# Recognition of a MarR regulator by a helical minibinder

A binder for the MarR-family transcriptional regulator from Eubacteriales faced a surface of mixed chemistry. The target's helices presented leucine, isoleucine and methionine side chains alongside arginines and tyrosines. The problem was to cover the nonpolar groups while leaving the charged and polar ones with access to water or to a partner on the binder.

Target sequence: MREGNTVAETPGFELQGLIHYIGRLREASARGVRAALADTPKCRFGMLERLHYAICTYGIDGVIGVSELARAAGKPLPAVSRALRLLEQDGMAERRTDPEDRRKTLVRITPAGQQALRDCEAALNAYFTRVMARLEPAQLERMMEMRNVLVDALEAETAATLRAAKTKEDPDDGKDL

Starting minibinder, 88 residues: GKEDFVREHAQHFMKDFFGDDVSDEVKEALVEELMEALEKGDRDGLNAVALKMIVLKFAKNPKLSPEGSFMAMHRIFSRIDFLEEIMN

Here is the predicted structure of the unmutated complex.
């Protein structure tokens, strides 16, 4: 029965509270990640991770042009070149002239850079393992259980919303939801 | 424009993050909601999109470890922060 779930008496505050909690979690996660990576000085995680993402998203065969990287980062070419110089000095990235066009410069992440990304990921996993270790087993189990309950509720509401939209006799618009 | 660029990034992220687990229609809806929040500077809207992505990721990956769950949330948060930085 819905009244058996006493938090339903003020349903509006529950949603705002959850959104606010996600914001707090986002901020706490940012602080925690920064702290966890402080012991991996070879890893300029922000710069290297952004380069990795750009290569995977916009690159070809593990390389990306410096001009395309600048466009993907939304930054001027000189700023990107300065960041790449720092990564090269650390041995994490390298630039070379495009053999097809001597005016183009290509960028790749070195084997050392790939290892640094893995080391940073391992440091993050270790950090989150330590966070989880602060919870009692019953608390962790309850958290994972609530994960499933929230999913079920969202899926049920989504289904109801889509049915209501289709009832408005606009079958093609229903596909955009 | 910066908006078109950010939209393209969001679309690529949704495809990479969710793969085939989530329909193209749902990914497009998330991109549109994210773009609206970014254009308006709506921090609560960004957090609401993050919540929806977290729930969908967990629904489609019920065997994620607790550590894997936090890594997934970190990926969402860091990408949203990146796109917010570009829009500002």
């Amino acid at each position: 029965m819905r009244e058996g779930n006493t938090v339903a008496e003020t349903p509006g505050f529950e949603l705002q509270g959850l959104i606010h909690y996600i914001g707090r979690l986002r901020e706490a996660s940012a602080r925690g990640v920064r702290a966890a990576l402080a012991d991996t000085p070879k890893c300029r995680f922000g710069m290297l991770e952004r380069l990795h993402y750009a290569i995977c998203t916009y690159g070809i065969d593990g390389v990306i042009g410096v001009s395309e990287l600048a466009r993907a980062a939304g930054k001027p070419l000189p700023a990107v070149s300065r960041a790449l110089r720092l990564l090269e000095q650390d041995g994490m990235a390298e630039r070379r002239t495009d053999p097809e066009d001597r005016r183009k410069t290509l960028v790749r992440i070195t084997p050392a850079g790939q290892q640094a990304l893995r080391d940073c990921e391992a440091a993050l996993n270790a950090y989150f393992t330590r966070v989880m270790a602060r919870l009692e087993p019953a608390q962790l189990e309850r958290m994972m259980e609530m994960r499933n309950v929230l999913v079920d509720a969202l899926e049920a509401e989504t289904a109801a919303t889509l049915r209501a939209a289709k009832t408005k006799e606009d079958p093609d618009d229903g596909k955009d939801l | 424009g910066k908006e078109d660029f950010v939209r393209e990034h969001a679309q690529h992220f949704m495809k990479d993050f969710f793969g085939d687990d989530v329909s193209d229609e749902v990914k497009e809806a998330l991109v549109e909601e994210l773009m609206e929040a970014l254009e308006k500077g709506d921090r609560d809207g960004l957090n609401a999109v993050a919540l929806k992505m977290i729930v969908l990721k967990f629904a489609k990956n019920p065997k994620l470890s607790p550590e894997g769950s936090f890594m997934a949330m970190h990926r969402i948060f860091s990408r949203i922060d990146f796109l917010e930085e570009i829009m500002n």

All structures were computed, and the effect of each change was inferred from a prediction of the interface rather than measured. The variants formed a ranked series, each compared with the working design, meaning the best sequence up to that point.

## 1. E8D and F77L

Much weaker binding was computed for E8D with F77L. In binder helix 4, Phe77 had packed against the target's Ile22, Leu25, Arg26 and Ser29; leucine kept only Leu25 and Arg26, while the binder's Asp81 gained packing on Arg26. In helix 1, Asp8 hydrogen-bonded to target Tyr58, against which Glu8 had rested. The missing ring was a plausible cause, although the trial did not separate the changes.

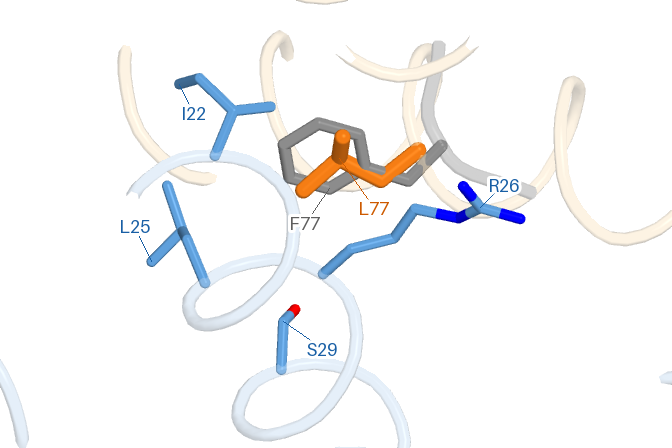
F77L, with the old side chain gray, the new one orange, and target residues Ile22, Leu25, Arg26 and Ser29 blue. Each close-up shows one of several predicted models, with close polar atoms joined by dashes; the discussion ignores those that don't recur across predictions.

## 2. E85Q

With E85Q, the target was expected to be held about equally tightly. Glu85, in binder helix 4, had formed a salt bridge with target Arg50, whereas neutral glutamine found no lasting partner. The ion pair apparently contributed little, as is common where water competes for both charges, and the change was not kept.

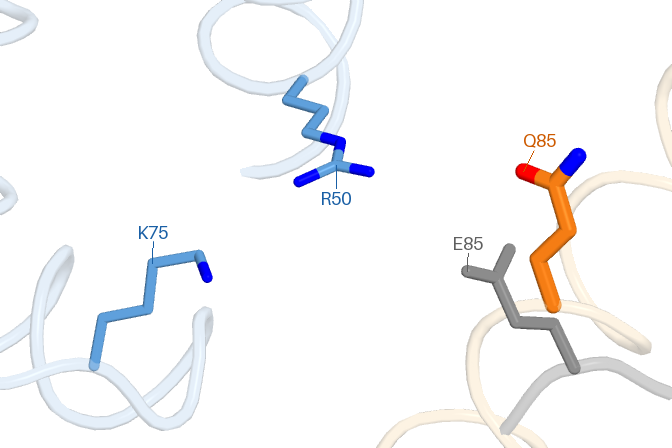
E85Q beside target residues Arg50 and Lys75.

## 3. F58W and E85V

F58W with E85V made no appreciable difference to predicted binding. In binder helix 3, tryptophan lay against target Arg147 as Phe58 had, so the larger ring gained no new partner. Val85, like glutamine before it, gave up the salt bridge to target Arg50. The starting sequence remained the working design.

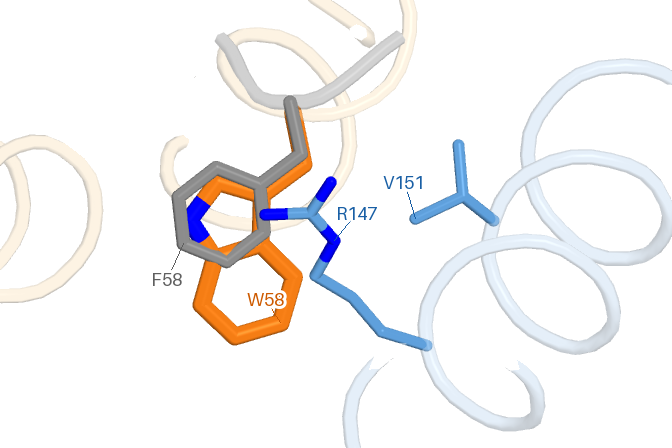
F58W beside target residues Arg147 and Val151.

## 4. F77Y

For the F77Y variant, predicted affinity fell relative to the working design. Tyrosine retained the contacts with target Leu25, Arg26 and Ser29 but lost Ile22. Aromatic character alone therefore seemed insufficient: the added hydroxyl, which needs both room and a polar partner, may have shifted the ring.

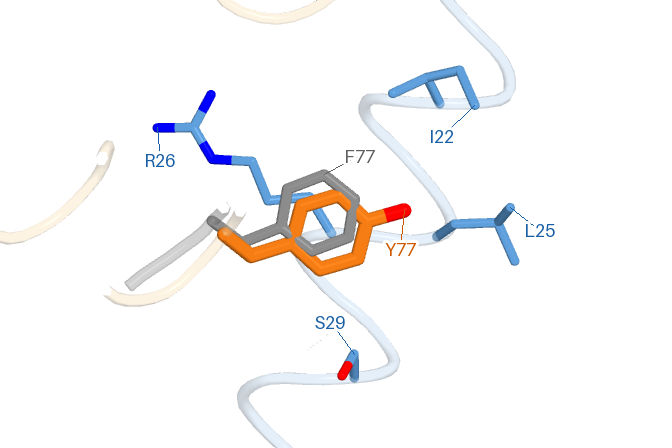
F77Y among target residues Ile22, Leu25, Arg26 and Ser29.

## 5. F77V and F82L

The variant carrying F77V and F82L was predicted to bind far less avidly than the working design. Binder helix 4 lost both the ring beside target Ile22 and Leu25 and the ring against target Arg50. The complex could not be placed reliably, so no new contacts could be read, and neither change could be blamed alone.

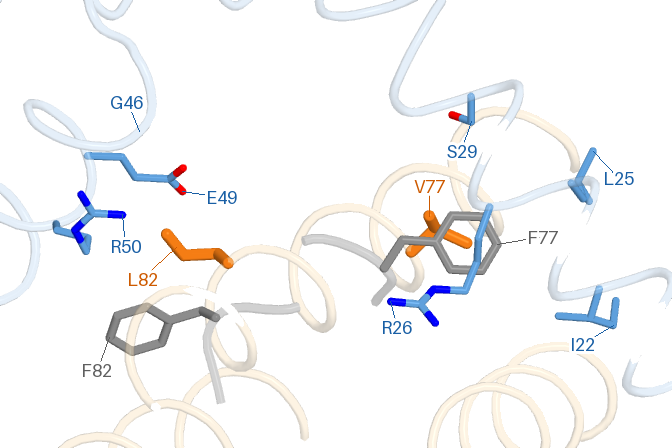
F77V and F82L with target residues including Ile22, Leu25, Arg26 and Arg50.

## 6. H12N and R79F

Modelled engagement of the target persisted essentially unchanged with H12N and R79F. His12, in binder helix 1, had packed against target Thr57 and Tyr58, which asparagine only grazed. In helix 4, Arg79 had paired with target Glu49 and leaned on Tyr53, while phenylalanine made no consistent contact. The original interactions appeared dispensable, but neither change was carried forward.

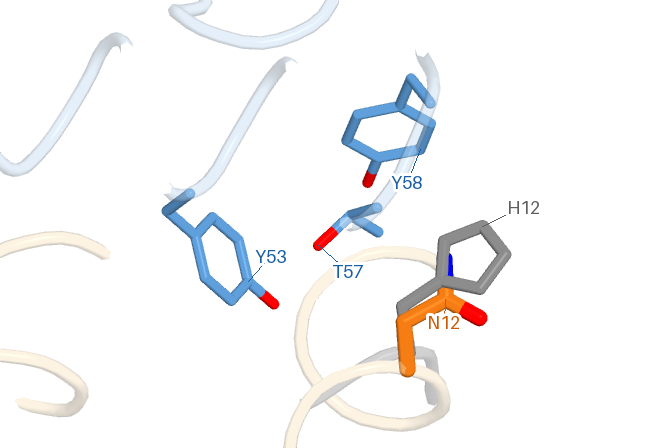
H12N beside target residues Tyr53, Thr57 and Tyr58.

## 7. F77I

Far weaker binding was computed for F77I. The contacts of Phe77 along the target helix from Ile22 to Ser29 gave way to an uncertain binding arrangement. Isoleucine is strongly hydrophobic, but shorter and branched near the backbone, which suggested that shape and reach mattered here as well as nonpolar character.

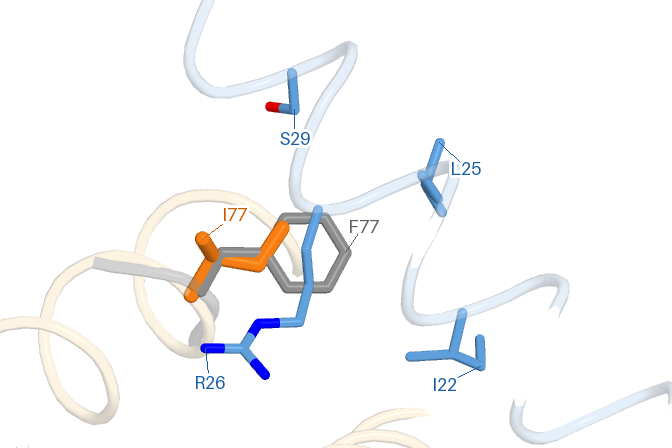
F77I with target residues Ile22, Leu25, Arg26 and Ser29.

## 8. H9L

Had H9L been adopted, the predicted hold on the target would have been about the same. His9, in binder helix 1, had packed against target Tyr53 and Tyr58 and hydrogen-bonded to the latter. Leucine kept only the packing on Tyr58. The hydrogen bond may have done little more than repay the cost of removing water from histidine.

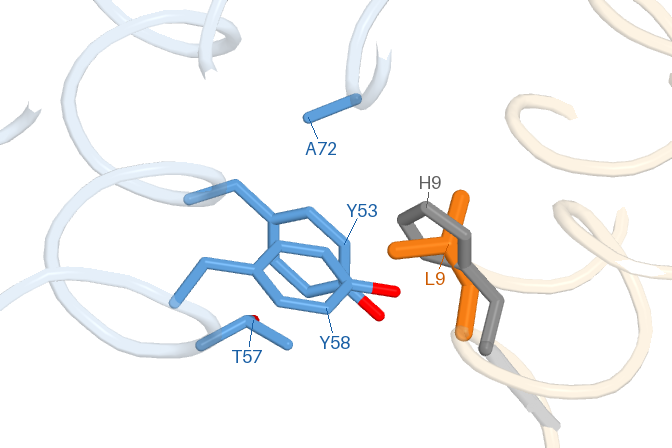
H9L beside target residues Tyr53, Thr57, Tyr58 and Ala72.

## 9. F77R

F77R made predicted binding much worse. Arginine brought a flexible, positively charged side chain to a position that had faced the target's nonpolar Ile22 and Leu25 and its positive Arg26. Charge burial and repulsion were both reasonable explanations, though no dependable structure emerged to support either.

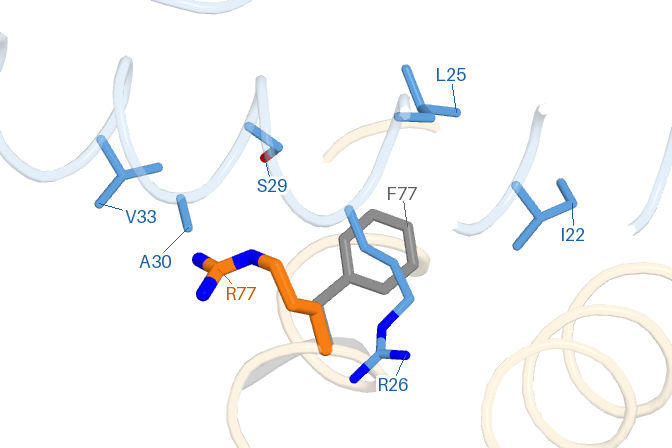
F77R with target residues including Ile22, Leu25, Arg26 and Ser29.

## 10. L46Q

For the L46Q variant, predicted affinity rose. Leu46, in binder helix 3, had only brushed target Arg26, whereas glutamine formed a hydrogen bond with it. An amide oxygen is a good acceptor for a guanidinium group, so the gain probably came from giving the arginine a polar partner. Gln46 entered the working design.

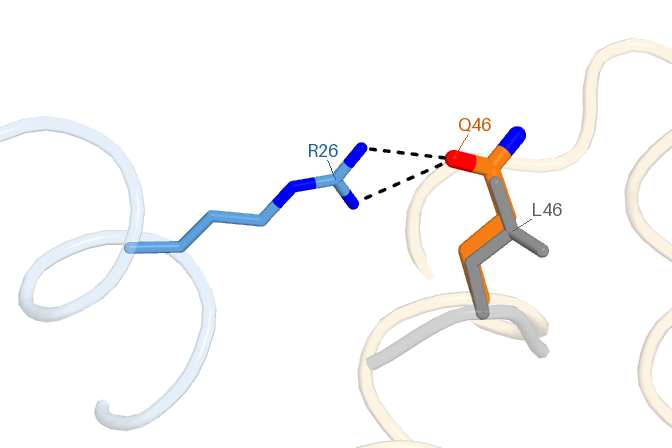
L46Q beside target residue Arg26.

## 11. L51F and I80M

The variant with L51F and I80M was expected to bind about as well as the working design. Phe51, in binder helix 3, covered target Leu18 and Ile22 as leucine had, and position 80 in helix 4 stayed at the fringe of target Arg26. Binder Asp44 and Asn47 gained packing on target Ile19 and Ile22, respectively, while binder Arg43 lost a salt bridge to target Glu27. These shifts may have offset one another, and the pair was set aside.

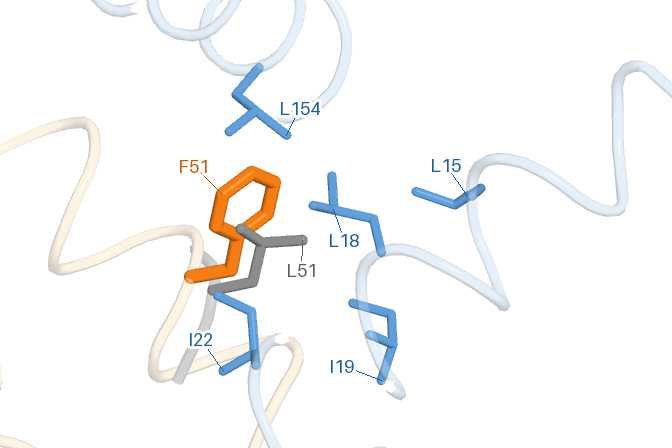
L51F among target residues Leu15, Leu18, Ile19, Ile22 and Leu154.

## 12. F77K and F82D

Modelled engagement waned sharply with F77K and F82D. Charges replaced the binder rings that had rested on target Ile22, Leu25 and Arg26 and on target Arg50, and no reliable bound arrangement remained. Lysine at position 77 plausibly met the same difficulties as arginine, although the share of Asp82 was unresolved.

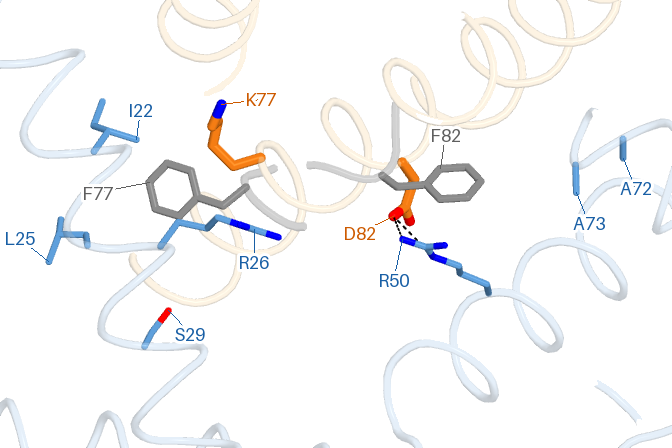
F77K and F82D with target residues including Ile22, Leu25, Arg26 and Arg50.

## 13. K52H and P66M

Essentially unaltered binding was computed for K52H with P66M. Pro66, in binder helix 4, had nestled against target Met132, Leu140 and Met144; methionine kept all but Leu140, perhaps covering enough of this nonpolar patch. In helix 3, Lys52 had lacked a stable partner, and histidine merely skimmed target Leu177. Neither change was retained.

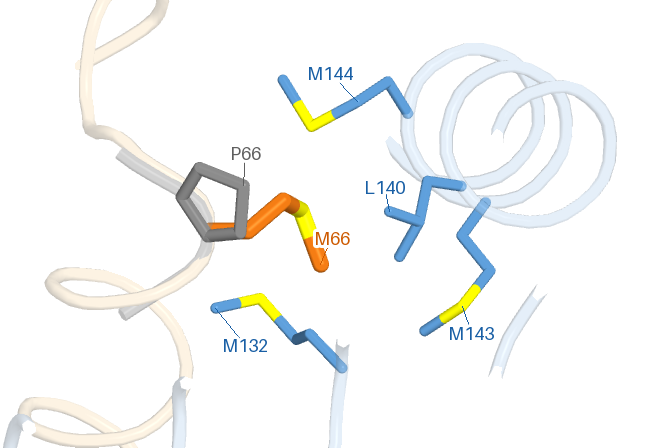
P66M beside target residues Met132, Leu140, Met143 and Met144.

## 14. L51M and F82Q

With L51M and F82Q, the target was predicted to be held about as tightly as before, and the working design stood. Met51 added target Leu15 and Ile19 to the existing contacts with Leu18 and Ile22. Gln82 lay against target Arg50 as phenylalanine had. Unless methionine masked a loss, the ring at 82 was replaceable, pointing to position 77 as the likelier cause in trials 5 and 12.

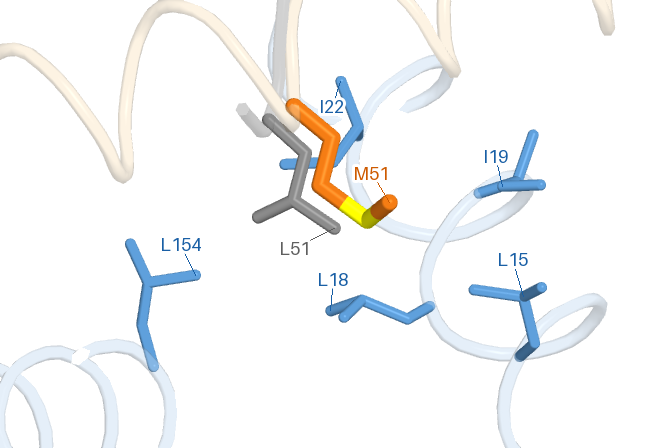
L51M among target residues Leu15, Leu18, Ile19, Ile22 and Leu154.

## 15. F5L and D44E

F5L with D44E made predicted binding much better, and both joined Gln46 in the working design. Leu5, in binder helix 1, packed against target Arg71 and Ala72 as phenylalanine had. Glu44, in helix 3, remained in glancing contact with target Gln16 and Ile19. These direct contacts did not explain the gain. Elsewhere, binder Glu8 and His9 acquired hydrogen bonds to target Tyr58 and Tyr53, respectively, so helix 1 may have seated more favorably, but neither change could be credited alone.

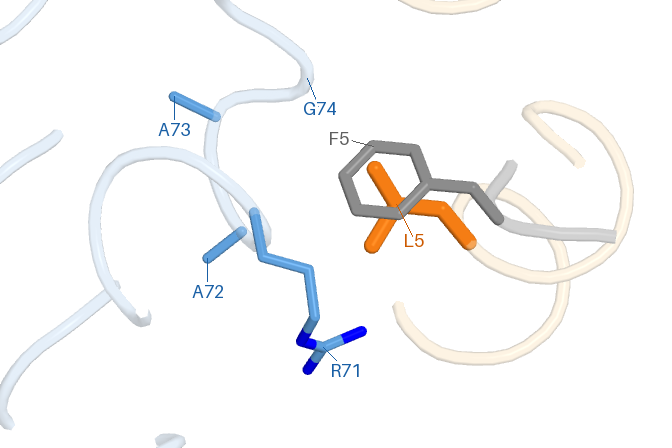
F5L beside target residues Arg71, Ala72, Ala73 and Gly74.

## 16. E25R

For the E25R variant, predicted affinity stayed level. Reversing this charge in binder helix 2 removed a salt bridge to target Lys166 and left arginine without a regular partner, while binder Met71 gained packing on target Asn125. This ion pair too seemed to matter little, and the working design kept Glu25.

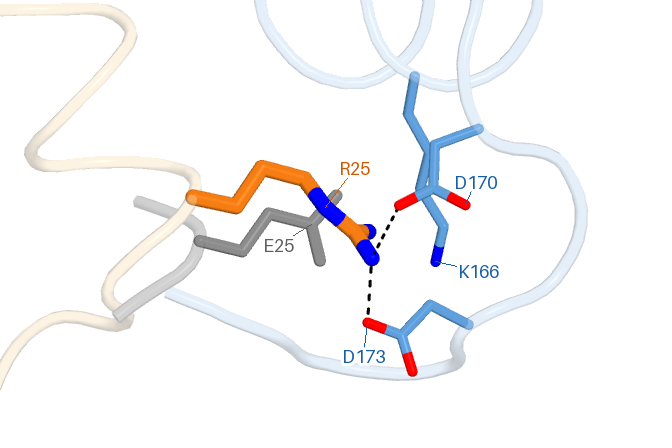
E25R beside target residues Lys166, Asp170 and Asp173.

## 17. F77M

The F77M variant was predicted to bind less avidly than the working design. Methionine maintained packing on target Leu25 and Arg26 but, like leucine and tyrosine, lost Ile22. Its flexible chain presumably could not reproduce the broad, rigid face of a phenyl ring.

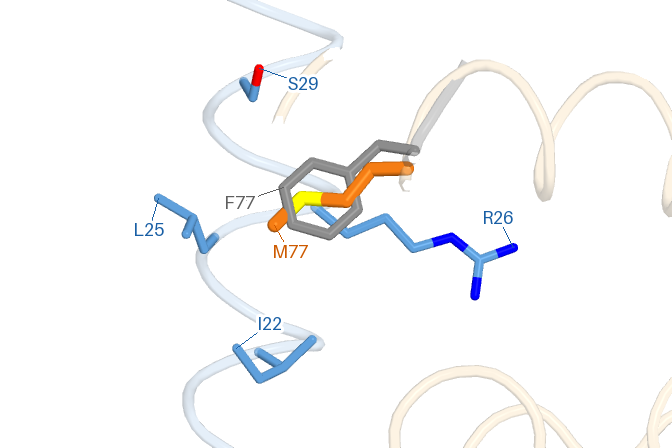
F77M among target residues Ile22, Leu25, Arg26 and Ser29.

## The resulting design and the target's preferences

The best design in the series carried F5L, D44E and L46Q. Its interface was modelled with confidence, and its predicted binding was far better than that of the start.

Final sequence: GKEDLVREHAQHFMKDFFGDDVSDEVKEALVEELMEALEKGDREGQNAVALKMIVLKFAKNPKLSPEGSFMAMHRIFSRIDFLEEIMN

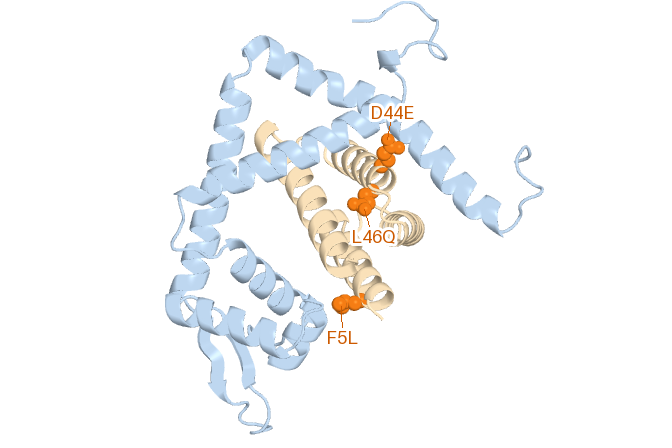
The final complex, with the target pale blue, the binder pale orange, and the side chains from F5L, D44E and L46Q as orange spheres.

The predictions most clearly favored phenylalanine at binder position 77, against target Ile22, Leu25 and Arg26. They also favored glutamine at 46, which joined binder Asn47, Asp81 and Glu84 as polar partners of that arginine. Leu5 and Glu44 were favored as a pair, accompanied by hydrogen bonds from helix 1 to the target's tyrosines.

Position 51 accommodated leucine, phenylalanine or methionine against target Leu18 and Ile22. Binder Val55 added nonpolar packing around target Leu154, Phe70 and Met71 did so around target Phe128, and Ser69 and the preceding loop hydrogen-bonded to target Arg147, although these positions were never varied. Salt bridges from binder positions 25, 79 and 85 appeared optional.

The changes to avoid were at position 77, where aliphatic, hydroxyl-bearing and positively charged replacements all accompanied weaker predicted binding. Overall, the predictions favored a flat, nonpolar ring at that spot, with hydrogen-bond acceptors nearby for the charged end of target Arg26.